# Mutating a minibinder against a pentapeptide repeat protein

The target is a pentapeptide repeat-containing protein from Bacillota, possibly a single domain of it. Its site combines a helical surface with neighbouring loops.

Target sequence: MTEQTPEAILGIDVVSHRFKVNEYLKETSRVYREGTPVRKRKPDYIGVNLKGQNLRGQDFRGTLMIAANLKGADARKADFIGADLRDADLSGTDLSGALFLTQSQVNSAKGDKDTKLPERLRRPGHWERQ

Starting minibinder, 91 residues: LTKEEREDIKFIEENMQRIRLAMWATLENPNEKAPELIKQAIKELKAVVELSSPYVREKFKKQMERLEKEYEEFLKELKPKLKAKRKAKNN

This is the structural model for those sequences.
Amino acid sequence: MTEQTPEAILGIDVVSHRFKVNEYLKETSRVYREGTPVRKRKPDYIGVNLKGQNLRGQDFRGTLMIAANLKGADARKADFIGADLRDADLSGTDLSGALFLTQSQVNSAKGDKDTKLPERLRRPGHWERQ
Amino acid sequence: LTKEEREDIKFIEENMQRIRLAMWATLENPNEKAPELIKQAIKELKAVVELSSPYVREKFKKQMERLEKEYEEFLKELKPKLKAKRKAKNN
Repeated sequence: MTEQTPEAILGIDVVSHRFKVNEYLKETSRVYREGTPVRKRKPDYIGVNLKGQNLRGQDFRGTLMIAANLKGADARKADFIGADLRDADLSGTDLSGALFLTQSQVNSAKGDKDTKLPERLRRPGHWERQ
Repeated sequence: LTKEEREDIKFIEENMQRIRLAMWATLENPNEKAPELIKQAIKELKAVVELSSPYVREKFKKQMERLEKEYEEFLKELKPKLKAKRKAKNN
């Protein structure tokens, strides 16, 4: 039986703690959506027209949303973890409170002056037309 | 900074923000399960900080204390919202 060093044991503990942080937070997203009407999730939204739709609390985890039309949609509380938003149109979309939306996802998408983002995210320069 | 320290800092910063977003989302759509889940996420994130290098621990010491205070305020704000939601559900 091989004994592990204290450093190796501590390394295993950190990885375990990181995993648990992620799992607890994923569960908060699931629980958050339990009381919210949510459409049946599709794995592929490429080029799909979601203009003006009520997408509150929608589960978009890991979905392909390349070139999806989200113009004017209400995407508050929607979960975008791992979603591919390249060239998606977020013009006028309300993403305030969107869960796990990243700057990289926003930078990959289109948007305008009426797009509402979570406070921690910045409007990309390529959205500027004025 | 070492590679390990940069990875730890990135992980801690990202997940502190995710915890805040989870608290915000819960205040917008109250539920009884989220408080314990968020508490456990904070506990586990605190363990990540405590197992990090001395530099990383010192960097996040005050920020973790602030996050714990934010959690306490979150609980105070959530309690009346949960009570109101129970009344509406029972009617």

All structures and outcomes here are computed rather than measured, and real binding may differ.

Each mutant is made from the working design, the best so far, and its mutations are carried forward only where stated. Residues belong to the binder unless labelled as the target's.

## 1. F11L/V48A

F11, in helix 1, rests on target R18 and V21; V48, in helix 2, meets target H17 and R18. What happens to binding when both shrink?

Prediction: Binding probably deteriorates sharply. No reliable bound arrangement emerges. Trimming both hydrophobic side chains may leave the surface around target R18 poorly covered.

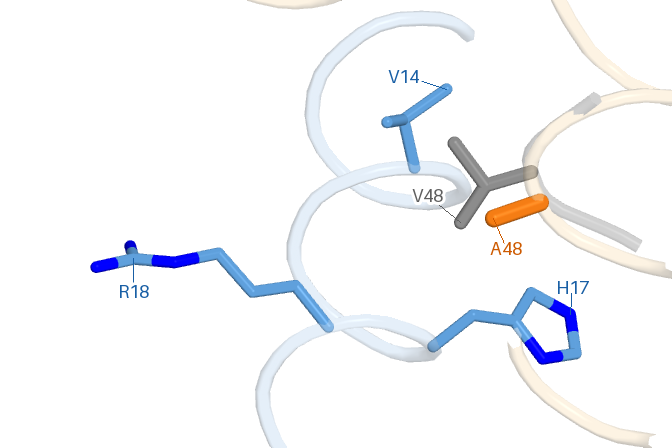
V48A beside target V14, H17 and R18, with the old side chain gray, the new one orange and target residues blue. Only one of the repeated predictions is pictured each time, with dashes for its possible hydrogen bonds; the discussion ignores those that don't recur across predictions.

## 2. E44I/L51F

In helix 2, E44 hydrogen-bonds to target H17 and lies against target K20 and Y24, while L51 covers target D13 and V14. Is this mutant a poorer binder than the working design?

Prediction: Yes, far poorer. Its placement on the target is uncertain. Isoleucine cannot supply the side-chain hydrogen bond, and phenylalanine may be too bulky; either could be responsible.

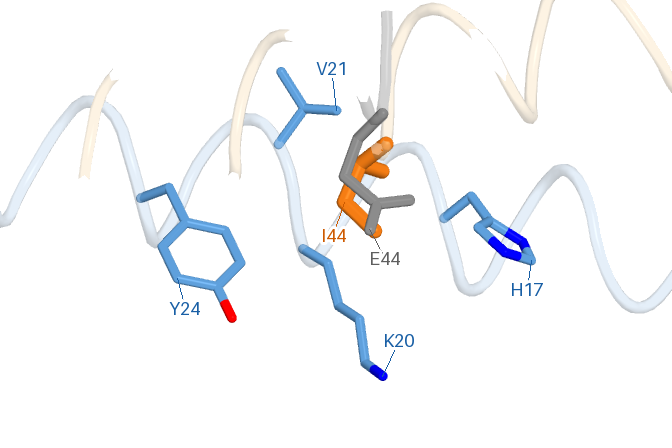
E44I with target H17, K20, V21 and Y24.

## 3. Q17E/W24F/A47V

In helix 1, Q17 has no lasting partner and W24 touches target G97. A47, in helix 2, meets target H17. Could you say whether these mutations favour binding?

Prediction: They are neutral. V47 keeps its contact, E17 and F24 have no steady partners, and N29 loses its hydrogen bond to the backbone of target Y32. The tryptophan contact seems dispensable.

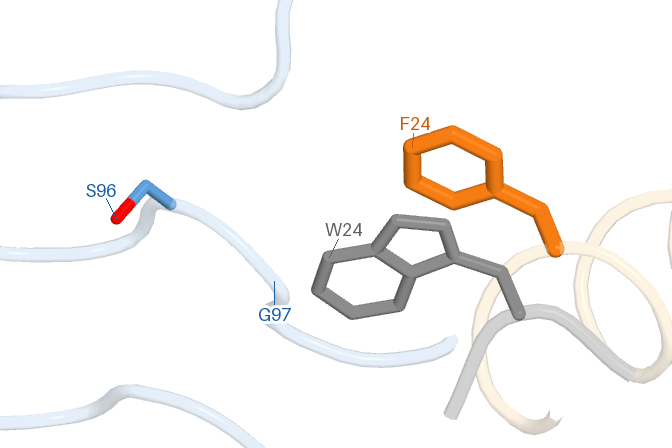
W24F near target S96 and G97.

## 4. E28Q/A41H/A47I

E28, in helix 1, makes no steady contact, while helix 2 sets A41 against target L25 and A47 against target H17. Do these mutations sacrifice binding strength?

Prediction: Yes, a great deal, and no dependable complex is found. A plausible cause is crowding, as larger side chains replace alanines where the helices approach closely.

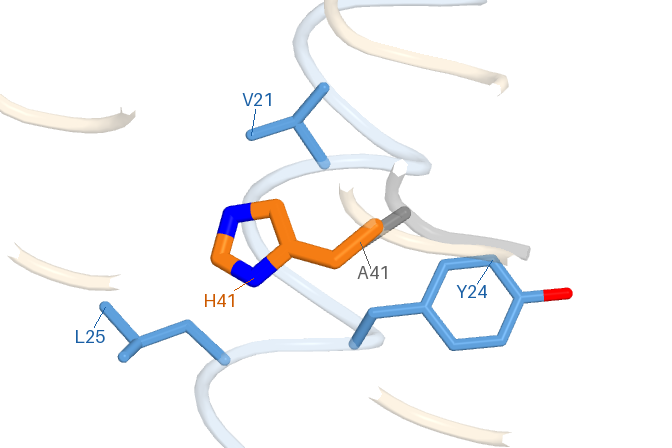
A41H with target V21, Y24 and L25.

## 5. D8H/L51M

D8, in helix 1, forms a salt bridge with target R18, and L51 lies on target D13 and V14. What happens to binding with histidine and methionine here?

Prediction: It probably stays level. H8 only grazes target V14 and R18, while M51 keeps leucine's partners and reaches target L10. Either the added packing offsets the lost salt bridge, or neither matters much.

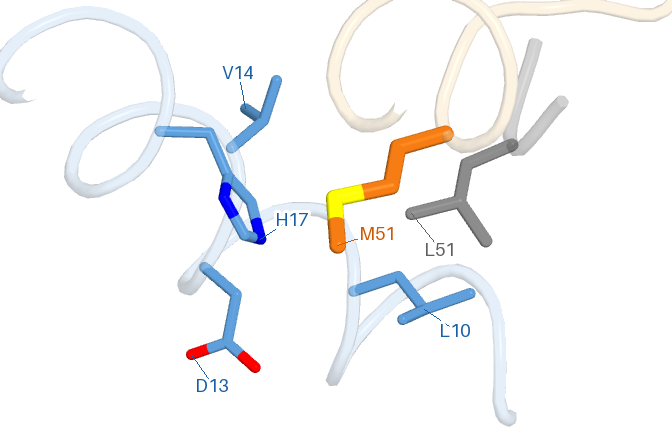
L51M with target L10, D13, V14 and H17.

## 6. N15R/E28P/L37W

In helix 1, N15 touches target V21 and E28 lacks a steady partner. L37, in helix 2, rests on target E27 and T28. Is this mutant a poorer binder?

Prediction: Yes, much poorer, with no trustworthy docking to inspect. Proline could distort the end of helix 1, and the larger arginine or tryptophan could obstruct the interface.

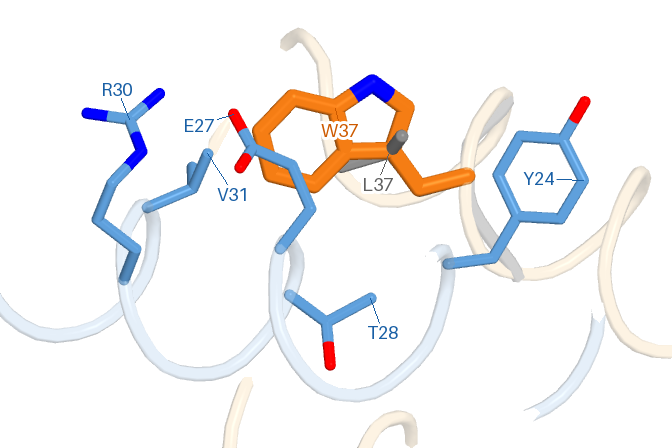
L37W laid onto the earlier design's pose, with target Y24, E27, T28, R30 and V31.

## 7. D8N/E44H

D8 pairs its charge with target R18; E44 hydrogen-bonds to target H17 and touches target K20 and Y24. Is replacing both acids favourable for binding?

Prediction: Yes, favourable, and this becomes the working design. N8 hydrogen-bonds to target R18, H44 preserves glutamate's contacts, and L37 loses touch with target T28. Hydrogen bonding without negative charge apparently suffices, though the contacts do not explain the gain.

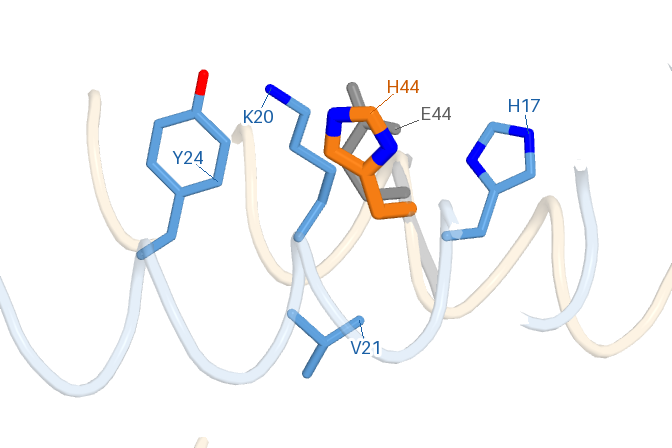
E44H with target H17, K20, V21 and Y24.

## 8. W24Y/A47S

W24 sits against target G97, in a loop, and A47 against target H17. Does introducing hydroxyl-bearing side chains sacrifice binding strength?

Prediction: No, strength is preserved. Y24 finds no lasting partner, while S47 still meets target H17. Serine is probably small enough to fit where alanine does.

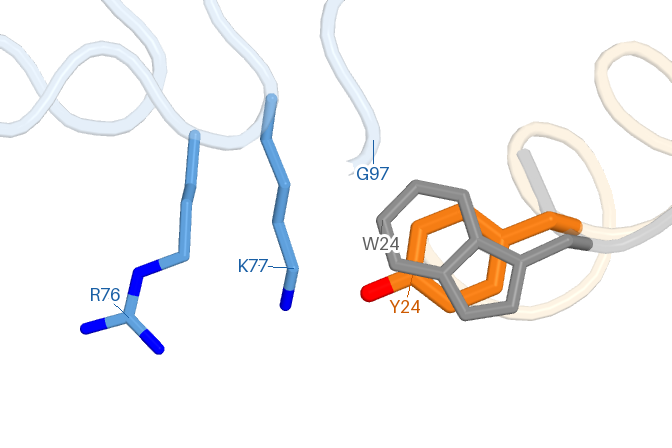
W24Y near target R76, K77 and G97.

## 9. W24Y/N31T

W24 touches target G97, and N31, in the loop between helices 1 and 2, leans on target V31. What happens to binding with this pair of mutations?

Prediction: It probably holds steady. Y24 now lies against target R120, and T31 only brushes target V31. Tyrosine's differing contacts between mutants suggest a loosely constrained position.

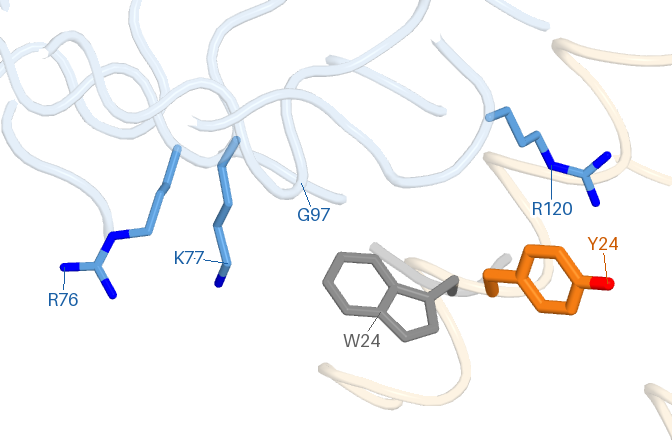
W24Y with target R76, K77, G97 and R120.

## 10. R18K/L51N

The binder's R18, in helix 1, hydrogen-bonds to target N22 and lies along target L25. L51 covers target D13 and V14. Is this mutant a poorer binder?

Prediction: Yes, poorer. K18 retains the packing but not the hydrogen bond, and N51 merely skims target V14 and H17, although L37 regains target T28. Lysine's shorter reach, the loss of leucine's hydrophobic surface, or both may account for the decline.

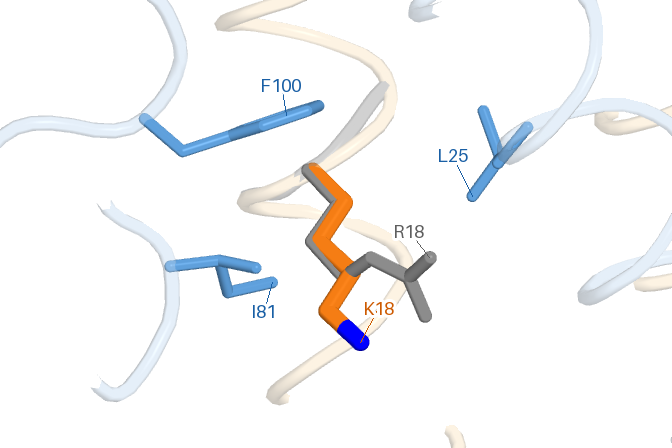
R18K with target L25, I81 and F100, the old binder laid onto the new pose.

## 11. K10R/R66Q

Neither K10, in helix 1, nor R66, in helix 3, has a steady target contact. Would you call these mutations favourable for binding?

Prediction: Neither favourable nor harmful. The new side chains also stay clear of the target, which probably explains why removing a positive charge matters so little.

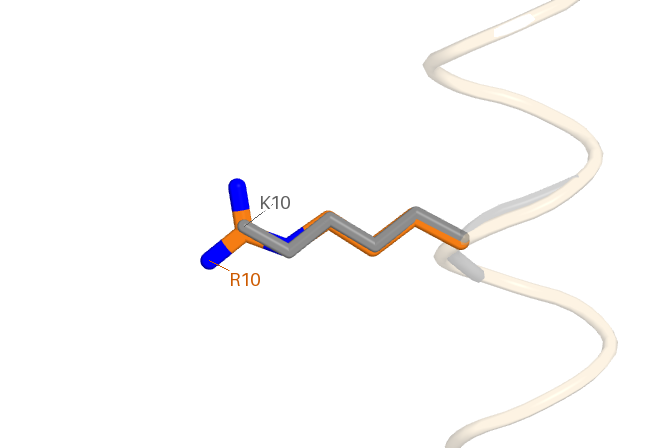
K10R, the old binder laid onto the new pose, with no target residue close enough to draw.

## 12. R18E/A25Y

The binder's R18 engages target N22 and L25, while A25, further along helix 1, touches target Y32. Do a charge reversal and an added ring sacrifice binding strength?

Prediction: Yes, strength is lost. E18 lacks the hydrogen bond to target N22 and scarcely reaches target L25, F100 and T102. Y25 contacts target Y32 and L99, and L37 recovers target T28. Together with mutant 10, this suggests that arginine matters, though neither mutant isolates it.

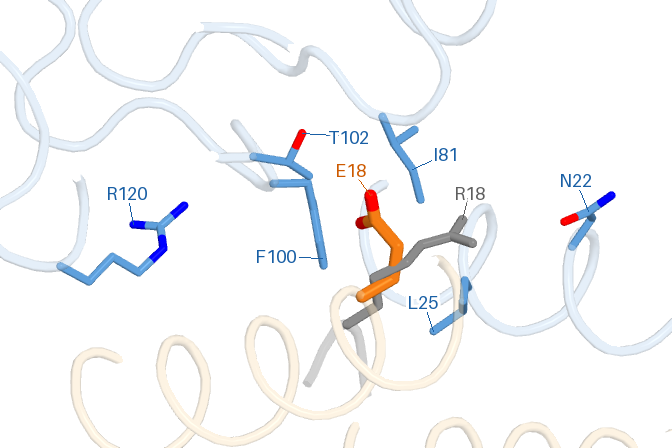
R18E with target N22, L25, I81, F100, T102 and R120.

## 13. W24Y/N31T/A47S

W24, N31 and A47 touch target G97, V31 and H17, respectively. What happens to binding when the mutations of mutants 8 and 9 are combined?

Prediction: It probably stays level. Y24 meets target R120, T31 grazes target V31, and S47 remains on target H17. These substitutions seem no more useful together than in pairs.

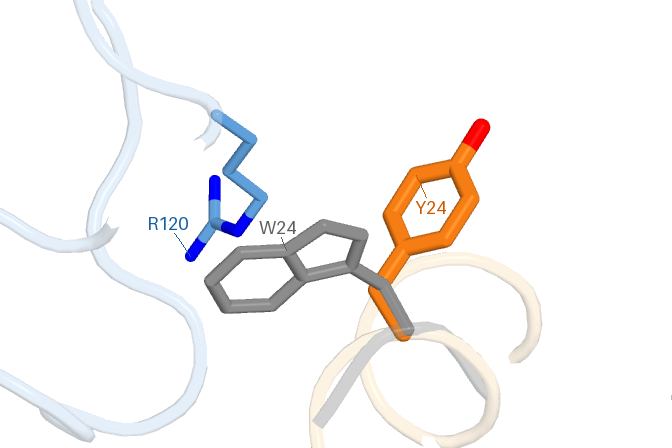
W24Y beside target R120, the old binder laid onto the new pose.

## 14. F11L/V48D/K85R

F11 covers target R18 and V21, and V48 covers target H17 and R18. K85, in helix 3, has no steady partner. Is this mutant a poorer binder?

Prediction: Yes, poorer, even though D48 forms a salt bridge with target R18 and L37 regains target T28. L11 loses target V21, D48 loses target H17, and R85 stays unengaged. As in mutant 1, hydrophobic coverage appears important, and a new charge pair does not seem to replace it.

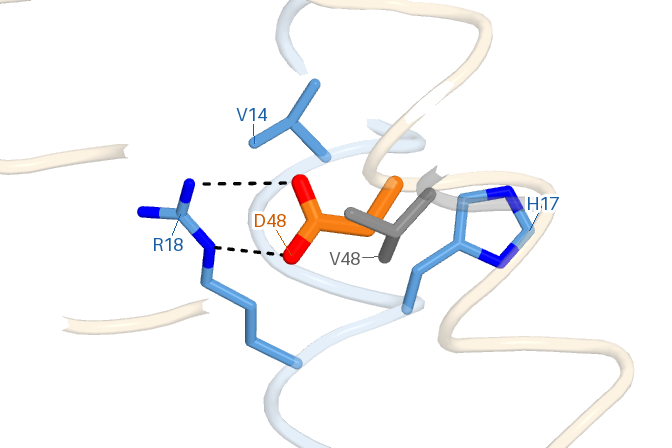
V48D with target V14, H17 and R18.

## 15. F11H/Q40Y

F11 rests on target R18 and V21, and Q40, in helix 2, on target Y24. Are these mutations favourable for binding?

Prediction: They are neutral. H11 and Y40 keep the same partners, and L45 gains contact with target V21. Histidine preserves a contact that leucine loses, suggesting that a flat ring suits position 11.

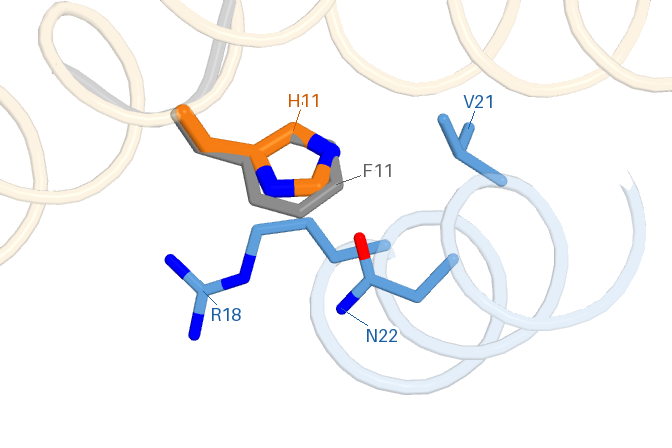
F11H with target R18, V21 and N22, the old binder laid onto the new pose.

## 16. E7D/L21Q

In helix 1, E7 only brushes target R18, and L21 only brushes target R120. Do these mutations sacrifice binding strength?

Prediction: No, strength is maintained. D7 remains marginal, while Q21 lies against target F100 and hydrogen-bonds to the backbone of target F100 and L101. The new bonds may only repay the cost of stripping water from these polar groups.

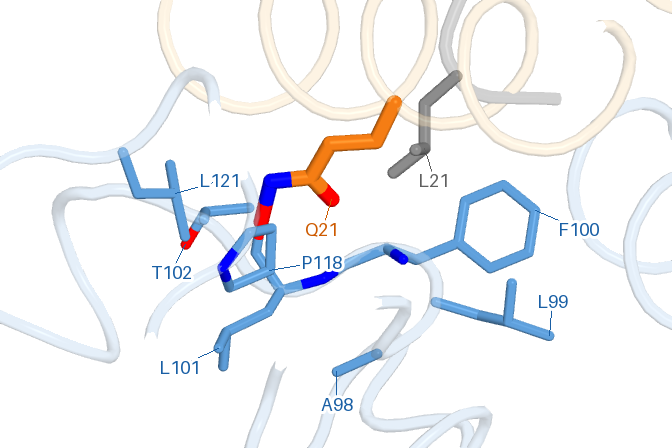
L21Q beside the target loop containing L99, F100, L101 and T102.

## 17. T26V/N31T/A47S

T26, in helix 1, touches and hydrogen-bonds to target Y32. N31 meets target V31, and A47 meets target H17. What happens to binding with these mutations?

Prediction: Binding probably improves greatly, and all three join the working design. V26 only grazes target Y32, whose hydrogen bond passes to N29; T31 and S47 keep their partners. L37 regains target T28, I19 leaves target L25, and E28 approaches the like-charged target E119.

N31T/A47S is neutral alongside W24Y in mutant 13, which points toward T26V, although it is never tested alone. Replacing threonine's hydroxyl with a methyl may let the nearby loop settle better around target Y32.

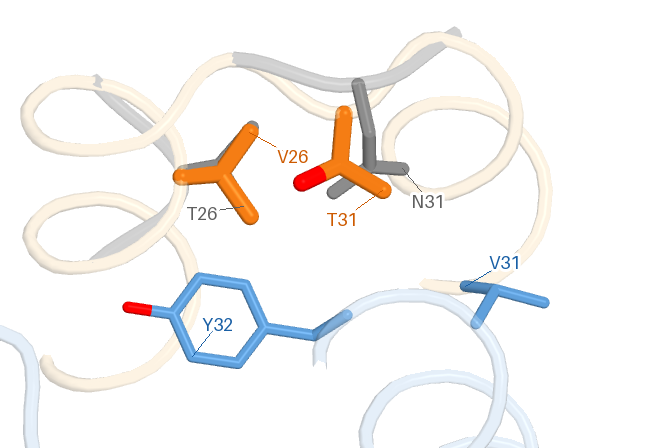
N31T and T26V with target V31 and Y32, the old binder laid onto the new pose.

## 18. W24Y/H44E

W24 now rests on target R120, while H44 hydrogen-bonds to target H17 and touches target K20 and Y24. Is this mutant a poorer binder than the working design?

Prediction: No, an equivalent one. Both positions keep their contacts, E44 adds target V21, and E28 hydrogen-bonds to the backbone of target G97. Glutamate seems as suitable as histidine here, hinting that D8N contributes to the gain in mutant 7.

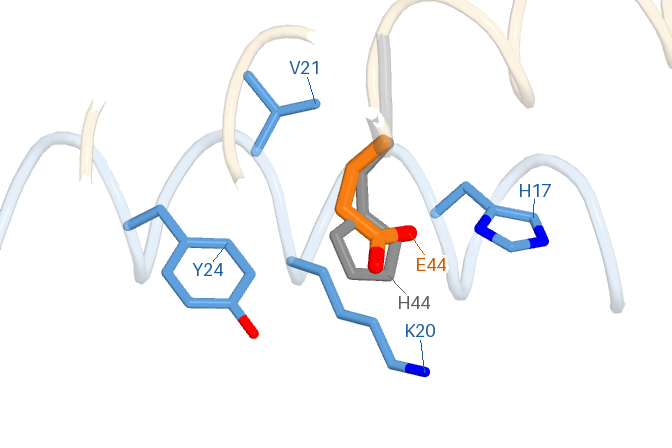
H44E with target H17, K20, V21 and Y24.

## 19. L21I/E28A/Q40T

L21 now lies on target F100, E28 sits near the similarly negative target E119, and Q40 touches target Y24. Is this combination favourable for binding?

Prediction: No, unfavourable. A28 removes the like-charge pairing, I21 touches target F100 and R120, T40 keeps target Y24, and I19 regains target L25. These contacts do not explain the decline. One possibility is that isoleucine and threonine, which branch near the backbone, suit these helical positions less well.

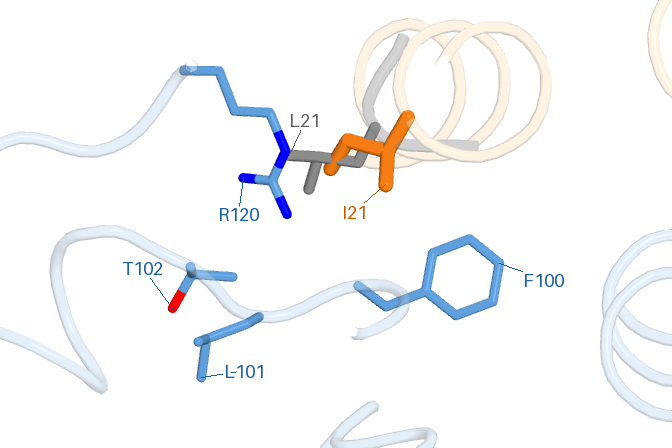
L21I with target F100, L101, T102 and R120.

## What this target wants from a binder

The best design overall is mutant 17, which carries D8N/T26V/N31T/E44H/A47S. It is predicted to bind far better than the start, with a confidently modelled interface.

Final sequence: LTKEERENIKFIEENMQRIRLAMWAVLENPTEKAPELIKQAIKHLKSVVELSSPYVREKFKKQMERLEKEYEEFLKELKPKLKAKRKAKNN

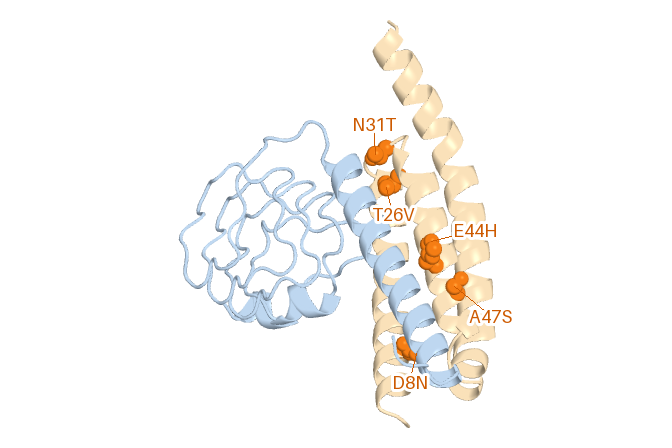
The final complex, with the target pale blue, the binder pale orange and side chains that differ from the start as orange spheres.

The predictions favour an interface carried by binder helices 1 and 2 and their connecting loop. Around target V14, H17, R18 and V21, they favour a ring at position 11, valine at 48, and leucine or methionine at 51. Further along, the best design keeps A41 against target L25 and L37 against target Y24, E27, T28 and V31.

The favoured polar groups are asparagine at 8 for target R18, histidine or glutamate at 44 for target H17, and a long arginine at 18, which reaches target L25, I81 and F100. Valine at 26 is favoured together with threonine at 31 and a small serine at 47, an arrangement in which N29 hydrogen-bonds to target Y32. Position 24 tolerates each aromatic residue tried.

The predictions argue against thinning the packing at 11 and 48, putting asparagine at 51, replacing arginine at 18, or removing the hydrogen bond at 44. Bulky rings at 37 and 41, proline at 28, and the L21I/E28A/Q40T combination also warrant caution. These preferences all come from grouped mutations, so each residue's share remains an inference.